Scientist: The site on this DUF5626 family protein is polar and rich in lysine and arginine, with little greasy surface to bury. How does an antibody Fv meet those charges and hydrogen-bonding groups well enough to replace the water around them?

The target is MNYTTGSTMYLPYGSYTRKVTGTSIAVSMGFTAKTYVSKNTANTKITSATNPWGQAWLGSLDTPTLSRPSKKSAKVTSQFTNNVASTTVWVKGTIVENHKLVTTYFL

The starting Fv is VH: EVQLVESGGGLVQPGGSLRLSCAASGFTSSDGLMHWVRQAPGKGLEWVASISPEDGKTYYADSVKGRFTISADTSKNTAYLQMNSLRAEDTAVYYCARDDDDEGIGLAYWGQGTLVTVSS VL: DIQMTQSPSSLSASVGDRVTITCRASQSINNELAWYQQKPGKAPKLLIYSASTLKSGVPSRFSGSRSGTDFTLTISSLQPEDFATYYCQQYYDNPYTFGQGTKVEIK

Structure prediction before any mutation:
């Protein structure tokens, strides 16, 4: 599946709240993630995902839903519908390399 | 409902072997770090081993290194503890435990424990 | 290995008393400390993680604090169900280690 790589945020040790956002011409979507980064990398994880949101300019979005593909990732998903088609859109935040929160999306 | 269930405890002679299982159900993610913690009769808690199912990395207390092996089968949501060369001091209740997917690292979930007795 | 020295080993208290248990780490563990309660014949129960964060569902009379490598569990007004053994645990580095426990008994 093709997707876009968005922002990469540095994560210091400890707990932080981060906004995960993806934007295209037609759709913006996001959510709030709480992250915990440990020196013991096995303990690094996303500790919550909340406040999903979405906005569409040339169509509509179903209610965005949150999911947890892994302990180090969280994803908001919705169905975008316009007068031509309906397609699944999503934004995902993933902790990689212990200190990076990488946003990827398909909008 | 979230649940951890240990099995495989029993009576074994010194030098013997035993395999413990910890079946997990109801968790949001299958890649949470799984732990074994033991408690000798009348004693405190001792961490034994952990496994990260995500990358397969394993961690052991010095007291069990070389004798115990932790493993996981993510398709069955089950962790295992293979205990070899058992000694009297390994006699304990063995708990499996893990964190809550939507909280910090603390061990929020524990099984009921399974008793291992090493005695001749 | 990081040693966790817990004190006192036991204490006697009455319902309504304020109870304080301390745990000292042999080196810096940042806030990577948890507190557990254990009753006879039962598995331990998580009370506090990250030194001071109360696990959801745990009564607010429990609190945790940190000063350097010294960690404190406080029960503001002891209840009958709080007579138990309490353990601290560091999860900063492997091997994870527990304090030896503090038994809280009825005076």
């Amino acid at each position: 599946m093709n997707y876009t790589t968005g922002s990469t945020m540095y994560l210091p040790y400890g707990s932080y709240t981060r906004k995960v956002t993806g934007t295209s011409i037609a759709v913006s979507m996001g959510f709030t993630a709480k992250t915990y980064v440990s020196k013991n990398t096995a303990n690094t994880k996303i500790t919550s995902a909340t406040n999903p949101w979405g906005q569409a300019w040339l169509g509509s979005l179903d209610t965005p839903t949150l999911s947890r593909p892994s302990k180090k990732s969280a994803k908001v998903t919705s169905q975008f519908t316009n007068n031509v088609a309906s397609t699944t859109v999503w934004v995902k935040g993933t902790i990689v390399e212990n200190h990076k929160l990488v946003t990827t999306y398909f909008l | 409902e979230v649940q951890l269930v240990e099995s495989g405890g029993g009576l074994v002679q010194p030098g013997g072997s035993l395999r413990l299982s910890c079946a997990a159900s109801g968790f949001t993610s299958s890649d949470g770090l799984m732990h074994w913690v033991r408690q000798a009769p009348g004693k405190g808690l001792e961490w034994v081993a952990s496994i990260s199912p995500e990358d397969g990395k394993t961690y052991y207390a010095d007291s069990v290194k070389g004798r115990f092996t932790i493993s996981a089968d993510t398709s069955k949501n089950t962790a295992y503890l293979q205990m070899n060369s058992l000694r009297a001091e390994d006699t304990a209740v063995y708990y499996c435990a893990r964190d809550d997917d939507d909280e910090g690292i603390g061990l929020a979930y524990w099984g009921q424990g399974t008793l291992v007795t090493v005695s001749s | 290995d990081i040693q966790m020295t817990q004190s006192p080993s036991s204490l006697s208290a009455s319902v309504g008393d304020r109870v304080t248990i301390t745990c000292r780490a042999s080196q810096s563990i940042n806030n990577e400390l948890a507190w557990y309660q254990q009753k006879p014949g039962k598995a331990p129960k998580l009370l506090i993680y990250s030194a001071s964060t109360l696990k959801s569902g745990v009564p607010s009379r429990f609190s945790g604090s940190r000063s350097g490598t010294d960690f404190t569990l406080t029960i503001s007004s002891l209840q009958p169900e709080d007579f138990a053994t309490y353990y601290c645990q560091q999860y900063y580095d492997n091997p994870y280690t527990f304090g030896q426990g503090t038994k809280v008994e009825i005076k």

Colleague: It starts with acidic heavy-chain loops facing K45, R68 and K72, while the light chain meets Y36, S38, N40 and N43. Target residues are unprefixed, H: and L: mark the heavy and light chains, and numbering is sequential along each. Every structure and outcome here is a prediction, with nothing measured.

Scientist: What does H:S52→D do in CDR-H2?

Colleague: It outperforms the start in silico and becomes the current lead. Serine only grazes K71, whereas aspartate forms a salt bridge with it, the likely source of the gain.

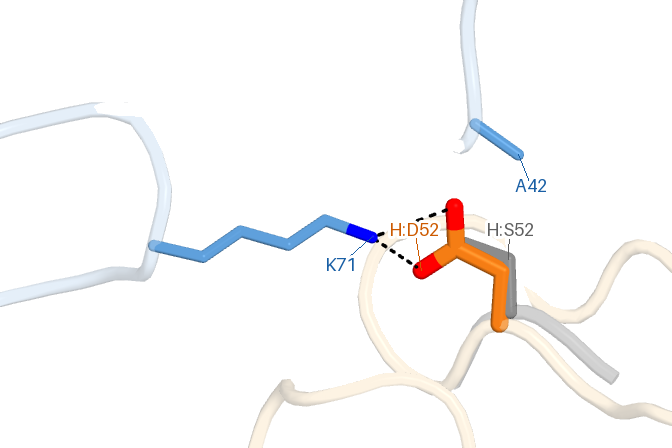
H:S52→D near A42 and K71, with the old side chain gray, the new one orange and target residues blue. Here and below, any dashes link polar atoms that lie close in one sampled model; the description keeps to bonds found in a majority of the models.

Scientist: And H:D31→E/H:E103→Q, in CDR-H1 and CDR-H3?

Colleague: The pair underperforms badly in silico, with no reliable pose. In the lead, H:D31 rests against S70 and K71 and hydrogen-bonds to the K71 backbone, while the H:E103 backbone bonds to K45. Extra length at H:31 or lost charge at H:103 could be responsible.

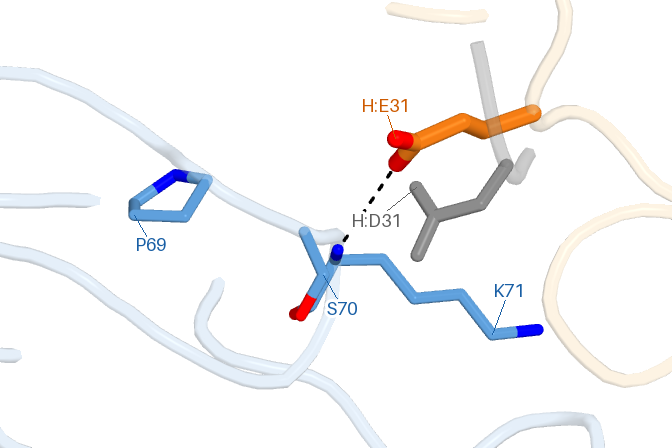
H:D31→E beside P69, S70 and K71.

Scientist: How about H:D52→W/H:I105→Q?

Colleague: In silico it underperforms by a wide margin, and docking becomes uncertain. Tryptophan cannot keep the K71 salt bridge, and glutamine replaces a CDR-H3 hydrocarbon lying against N43 and K45. Either loss might matter.

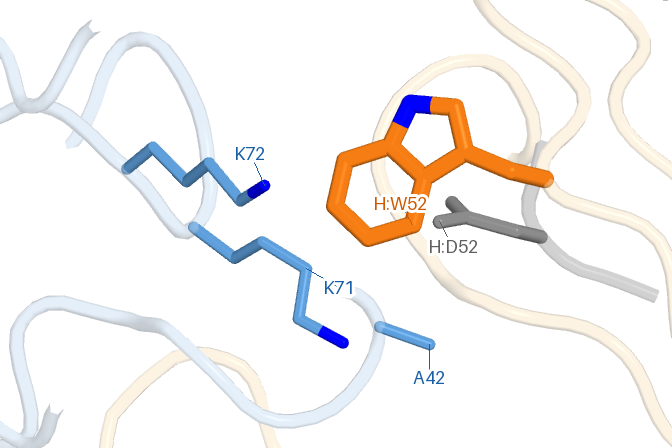
H:D52→W with A42, K71 and K72.

Scientist: What comes of H:L33→F/H:G104→K/L:Y92→I?

Colleague: That trial heavily underperforms in silico, leaving no dependable placement. H:L33 sits against A42, H:G104 skims K45 and T47, and L:Y92 brushes K39 and N40. Lysine near K45 may be repelled, but the swaps cannot be separated.

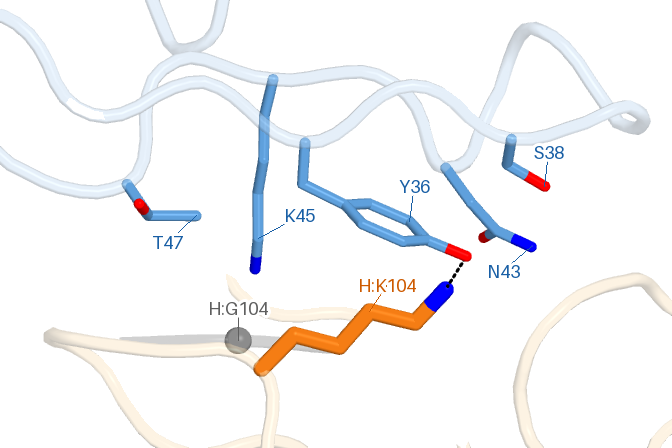
H:G104→K amid Y36, S38, N43, K45 and T47.

Scientist: And H:L33→Q/H:E54→G/L:N94→T?

Colleague: This set outperforms the current lead in silico and replaces it. In CDR-H1, glutamine hydrogen-bonds to the A42 backbone where leucine merely packed. H:54 gives up salt bridges to K71 and K72, L:94 its faint touch on N40, and L:Y96 its bond to N43. Satisfying a backbone group may outweigh those losses, though no swap earns credit alone.

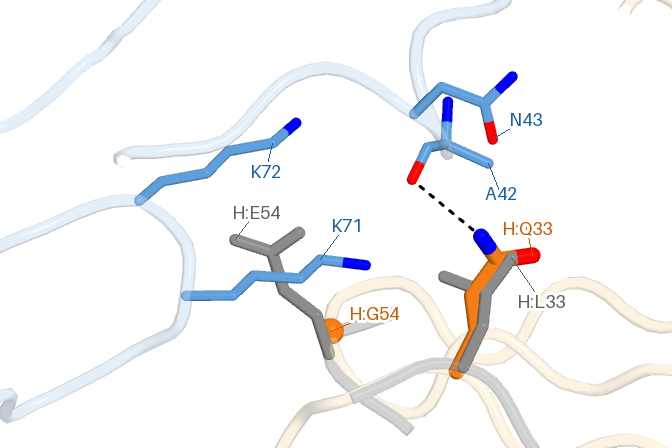
H:L33→Q/H:E54→G with A42, N43, K71 and K72.

Scientist: What about H:D100→P in CDR-H3?

Colleague: It underperforms severely in silico, without a trustworthy pose. H:D100 bonds to K45 through its backbone. Proline restricts that backbone and removes both its amide hydrogen and the negative charge, any of which could unsettle the loop.

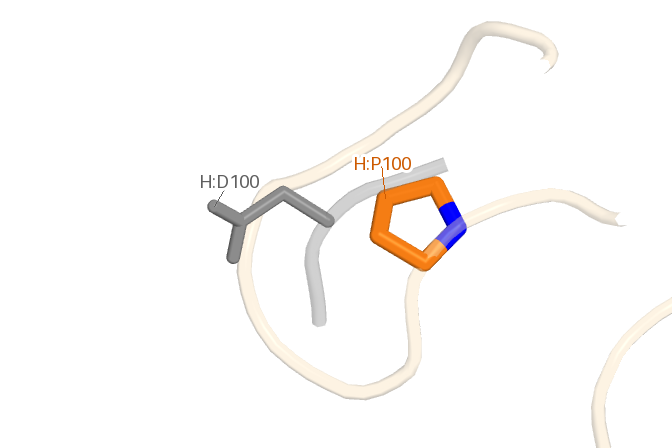
H:D100→P, with no target residue close enough to draw.

Scientist: Suppose CDR-L3 takes L:Y91→F/L:Y96→F?

Colleague: The result underperforms sharply in silico. L:91 keeps its backbone bond to N43 and adds one to N40, but L:96 now only leans on N40 instead of hydrogen-bonding. The pose shifts, adding light-chain contacts while H:D31 loses S70 and the K71 backbone. The missing hydroxyls seem to affect the whole fit.

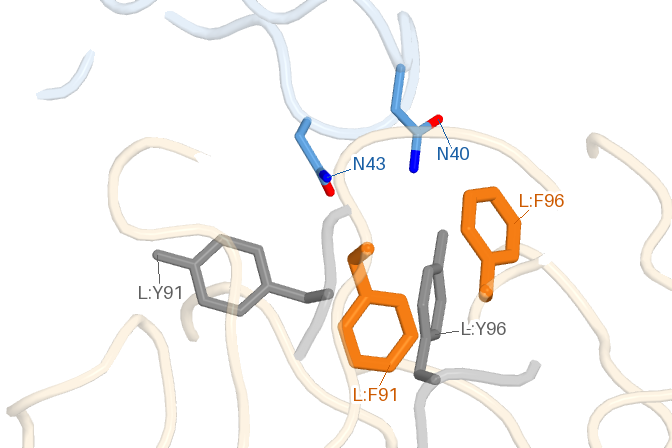
L:Y91→F/L:Y96→F beside N40 and N43.

Scientist: How does H:S29→T/H:D102→N fare?

Colleague: It outperforms in silico and is carried forward as the current lead. In CDR-H1, threonine keeps serine's contact with S70 and also reaches R68, while H:Q33 gains a bond to N43. Asparagine surrenders the R68 salt bridge, so snugger packing may compensate, though neither swap is isolated.

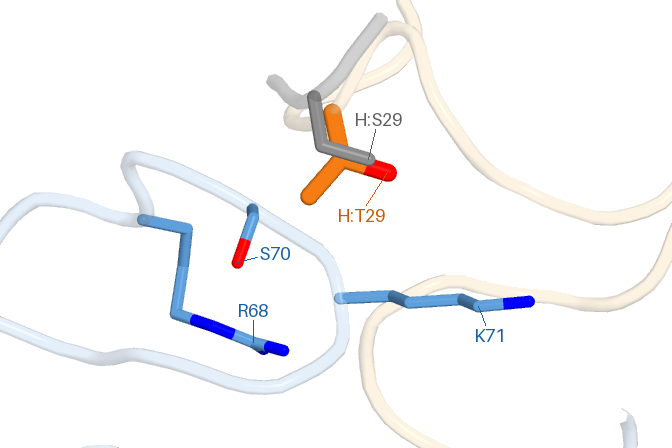
H:S29→T with R68, S70 and K71.

Scientist: And H:T28→S/H:D101→E/H:N102→G?

Colleague: Together they greatly underperform in silico, and no pose is convincing. All lie near R68 in the lead: H:T28 packs against it, the H:D101 backbone bonds to it, and H:N102 grazes it. Reshaping these surroundings may remove its support.

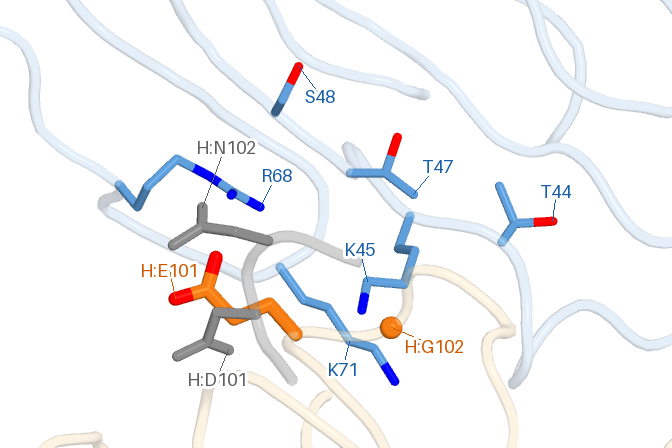
H:D101→E/H:N102→G laid onto the earlier pose, with T44, K45, T47, S48, R68 and K71.

Scientist: What does H:E103→G do?

Colleague: It roughly ties in silico, so the current lead stays. Glycine keeps the backbone bond to K45 and adds a backbone pairing with T47. The glutamate side chain looks dispensable.

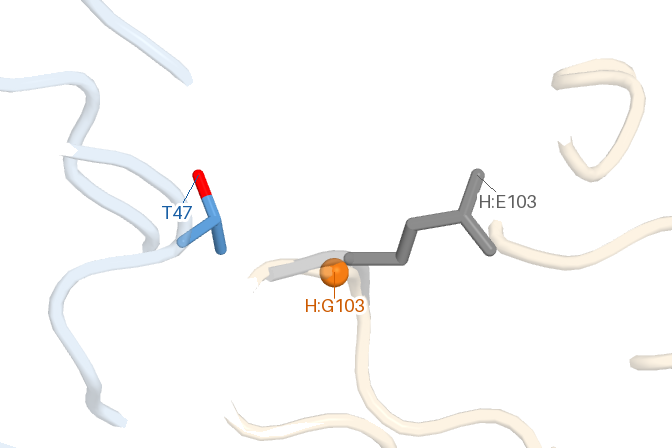
H:E103→G next to T47.

Scientist: And H:D101→L?

Colleague: Leucine underperforms by a long way in silico. It lies against R68 and K71, but the backbone bond to R68 disappears, as do the H:T28 contact and H:Q33's hydrogen bonds. A new H:G104 bond to K45 does not compensate. This basic pocket probably prefers a carboxylate.

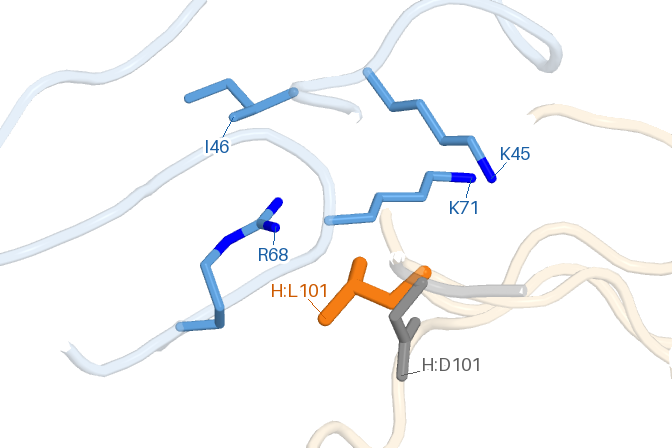
H:D101→L among K45, I46, R68 and K71.

Scientist: What about L:Y96→F alone?

Colleague: In silico, it underperforms the current lead. Without the hydroxyl, the N40 hydrogen bond fades to a slight touch, and H:Q33 loses its bonds to A42 and N43. That hydroxyl apparently helps seat both chains.

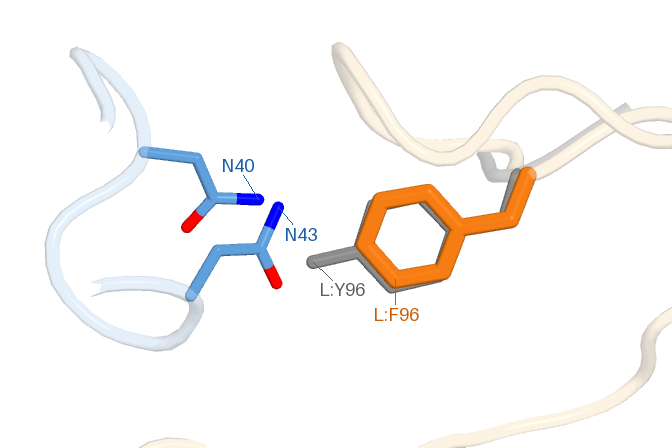
L:Y96→F near N40 and N43.

Scientist: And H:D31→Y?

Colleague: That swap underperforms in silico. Tyrosine finds no stable contact where aspartate held S70 and K71. H:T28 and H:T29 lose packing and H:Q33 its A42 bond, though L:Y91 gains one to N40. The ring may be too bulky for CDR-H1 to settle.

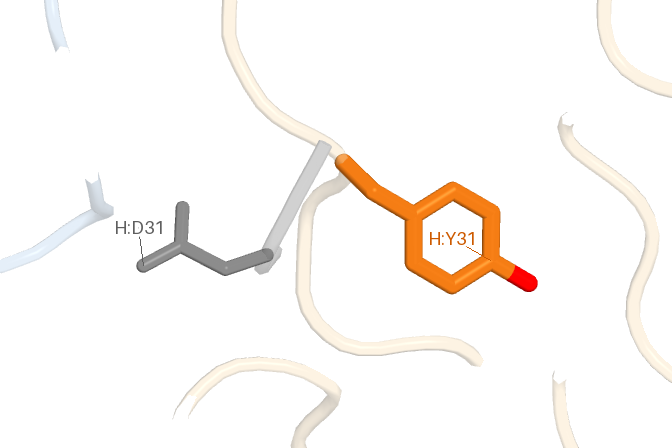
H:D31→Y, with the old binder laid onto the new pose and no target residue close enough to draw.

Scientist: How does H:D101→T/L:D93→G do?

Colleague: It underperforms steeply in silico. Threonine keeps the backbone bond to R68 and touches K71, while L:93 still just brushes N40. Despite new backbone bonds elsewhere, H:T28 and H:Q33 lose the same contacts as with leucine. This again suggests the H:101 charge matters, although L:93 loses a charge too.

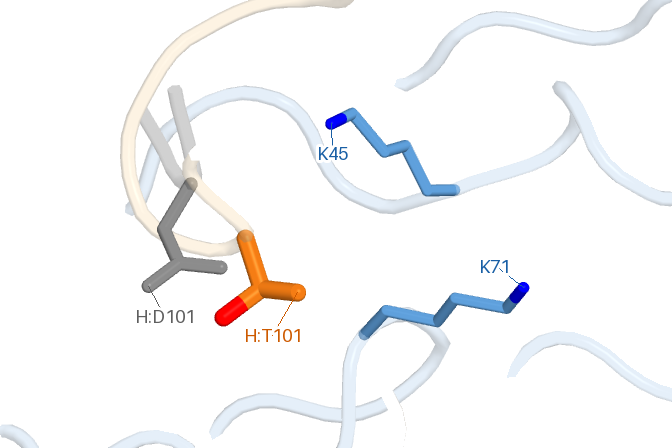
H:D101→T with K45 and K71.

Scientist: What happens with H:I105→V/L:E32→P/L:Y96→R?

Colleague: The combination drastically underperforms in silico. The Fv docks differently, with these residues meeting P12, Y10 and Y16, respectively. In the lead, L:E32 of CDR-L1 hydrogen-bonds to Y36, S38 and N43, which proline's side chain cannot do. The N40 bond and H:105's original packing also go, so the cause may be shared.

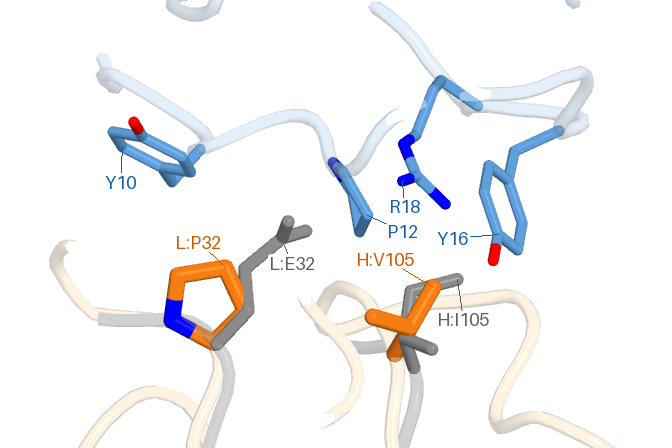
H:I105→V/L:E32→P, with the old binder laid onto the new pose, near Y10, P12, Y16 and R18.

Scientist: And H:G32→Y/L:E32→D/L:Y96→I?

Colleague: Those swaps underperform markedly in silico, yielding no credible pose. A ring replaces a glycine that skims K71, aspartate may fall short of glutamate's partners, and isoleucine cannot hydrogen-bond to N40. Any could contribute.

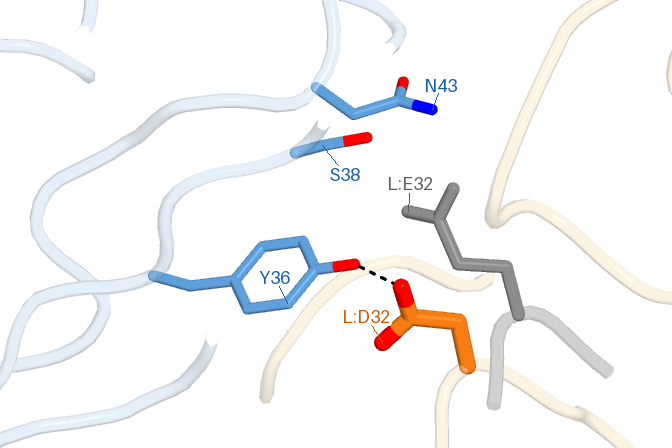
L:E32→D facing Y36, S38 and N43.

Scientist: What about H:I105→V by itself?

Colleague: It runs about level in silico, and the current lead is retained. Valine still packs against Y36 and N43, though the K45 contact and H:Q33's bond to N43 lapse. That points to the light-chain swaps as the main trouble in the earlier valine combination.

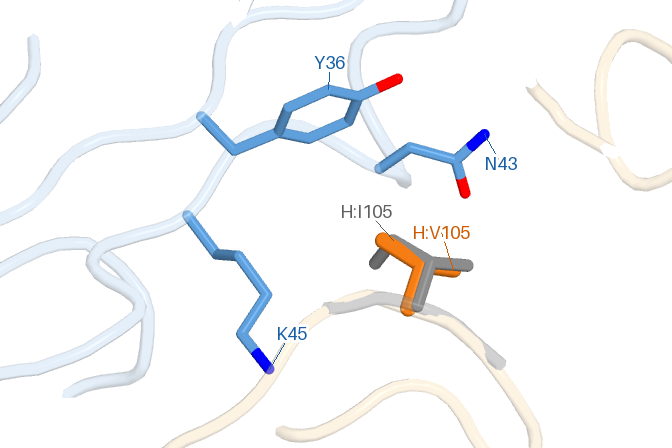
H:I105→V with Y36, N43 and K45.

Scientist: And H:D31→Y/L:Y96→T?

Colleague: In silico the pair underperforms substantially. Tyrosine now lies against R68 and P69 and bonds to the R68 backbone, leaving S70 and K71. Threonine loses N40, and neighbouring CDR-H1 contacts lapse. The drop exceeds that of H:D31→Y alone, suggesting an added cost at L:96.

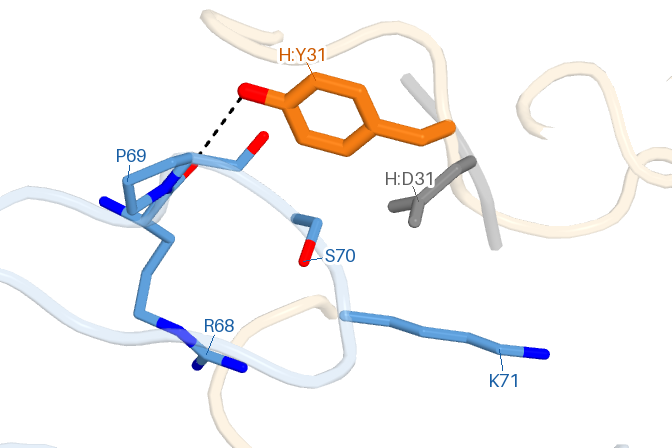
H:D31→Y alongside R68, P69, S70 and K71.

Scientist: Which design comes out best overall?

Colleague: The one carrying H:S29→T/H:L33→Q/H:S52→D/H:E54→G/H:D102→N/L:N94→T. It far outperforms the start in silico, with a confidently predicted interface.

Its sequence is VH: EVQLVESGGGLVQPGGSLRLSCAASGFTTSDGQMHWVRQAPGKGLEWVASIDPGDGKTYYADSVKGRFTISADTSKNTAYLQMNSLRAEDTAVYYCARDDDNEGIGLAYWGQGTLVTVSS VL: DIQMTQSPSSLSASVGDRVTITCRASQSINNELAWYQQKPGKAPKLLIYSASTLKSGVPSRFSGSRSGTDFTLTISSLQPEDFATYYCQQYYDTPYTFGQGTKVEIK

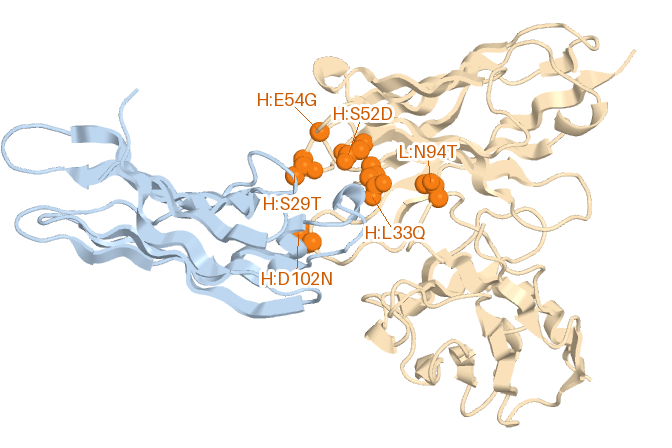
The final complex, with the target pale blue, the binder pale orange and side chains that differ from the start as orange spheres.

Scientist: So what does this target want from a binder?

Colleague: The predictions favor well-placed aspartates at the basic patch: H:D52 and H:D31 at K71, and H:D101 near R68. H:D99 pairs with K45, though it is never varied. Acidity is not needed everywhere, since improved designs drop it at H:54 and H:102, and H:103 tolerates glycine.

At the N40–N43 stretch, they favor hydrogen bonding from the L:Y96 hydroxyl and, judging only from combined swaps, from H:Q33 and L:E32. Compact branched side chains suit the packing positions: threonines at H:28 and H:29 against R68, and isoleucine or valine at H:105 against Y36 and N43.

They argue against proline at H:100, leucine at H:101, tyrosine at H:31 and removing the L:96 hydroxyl.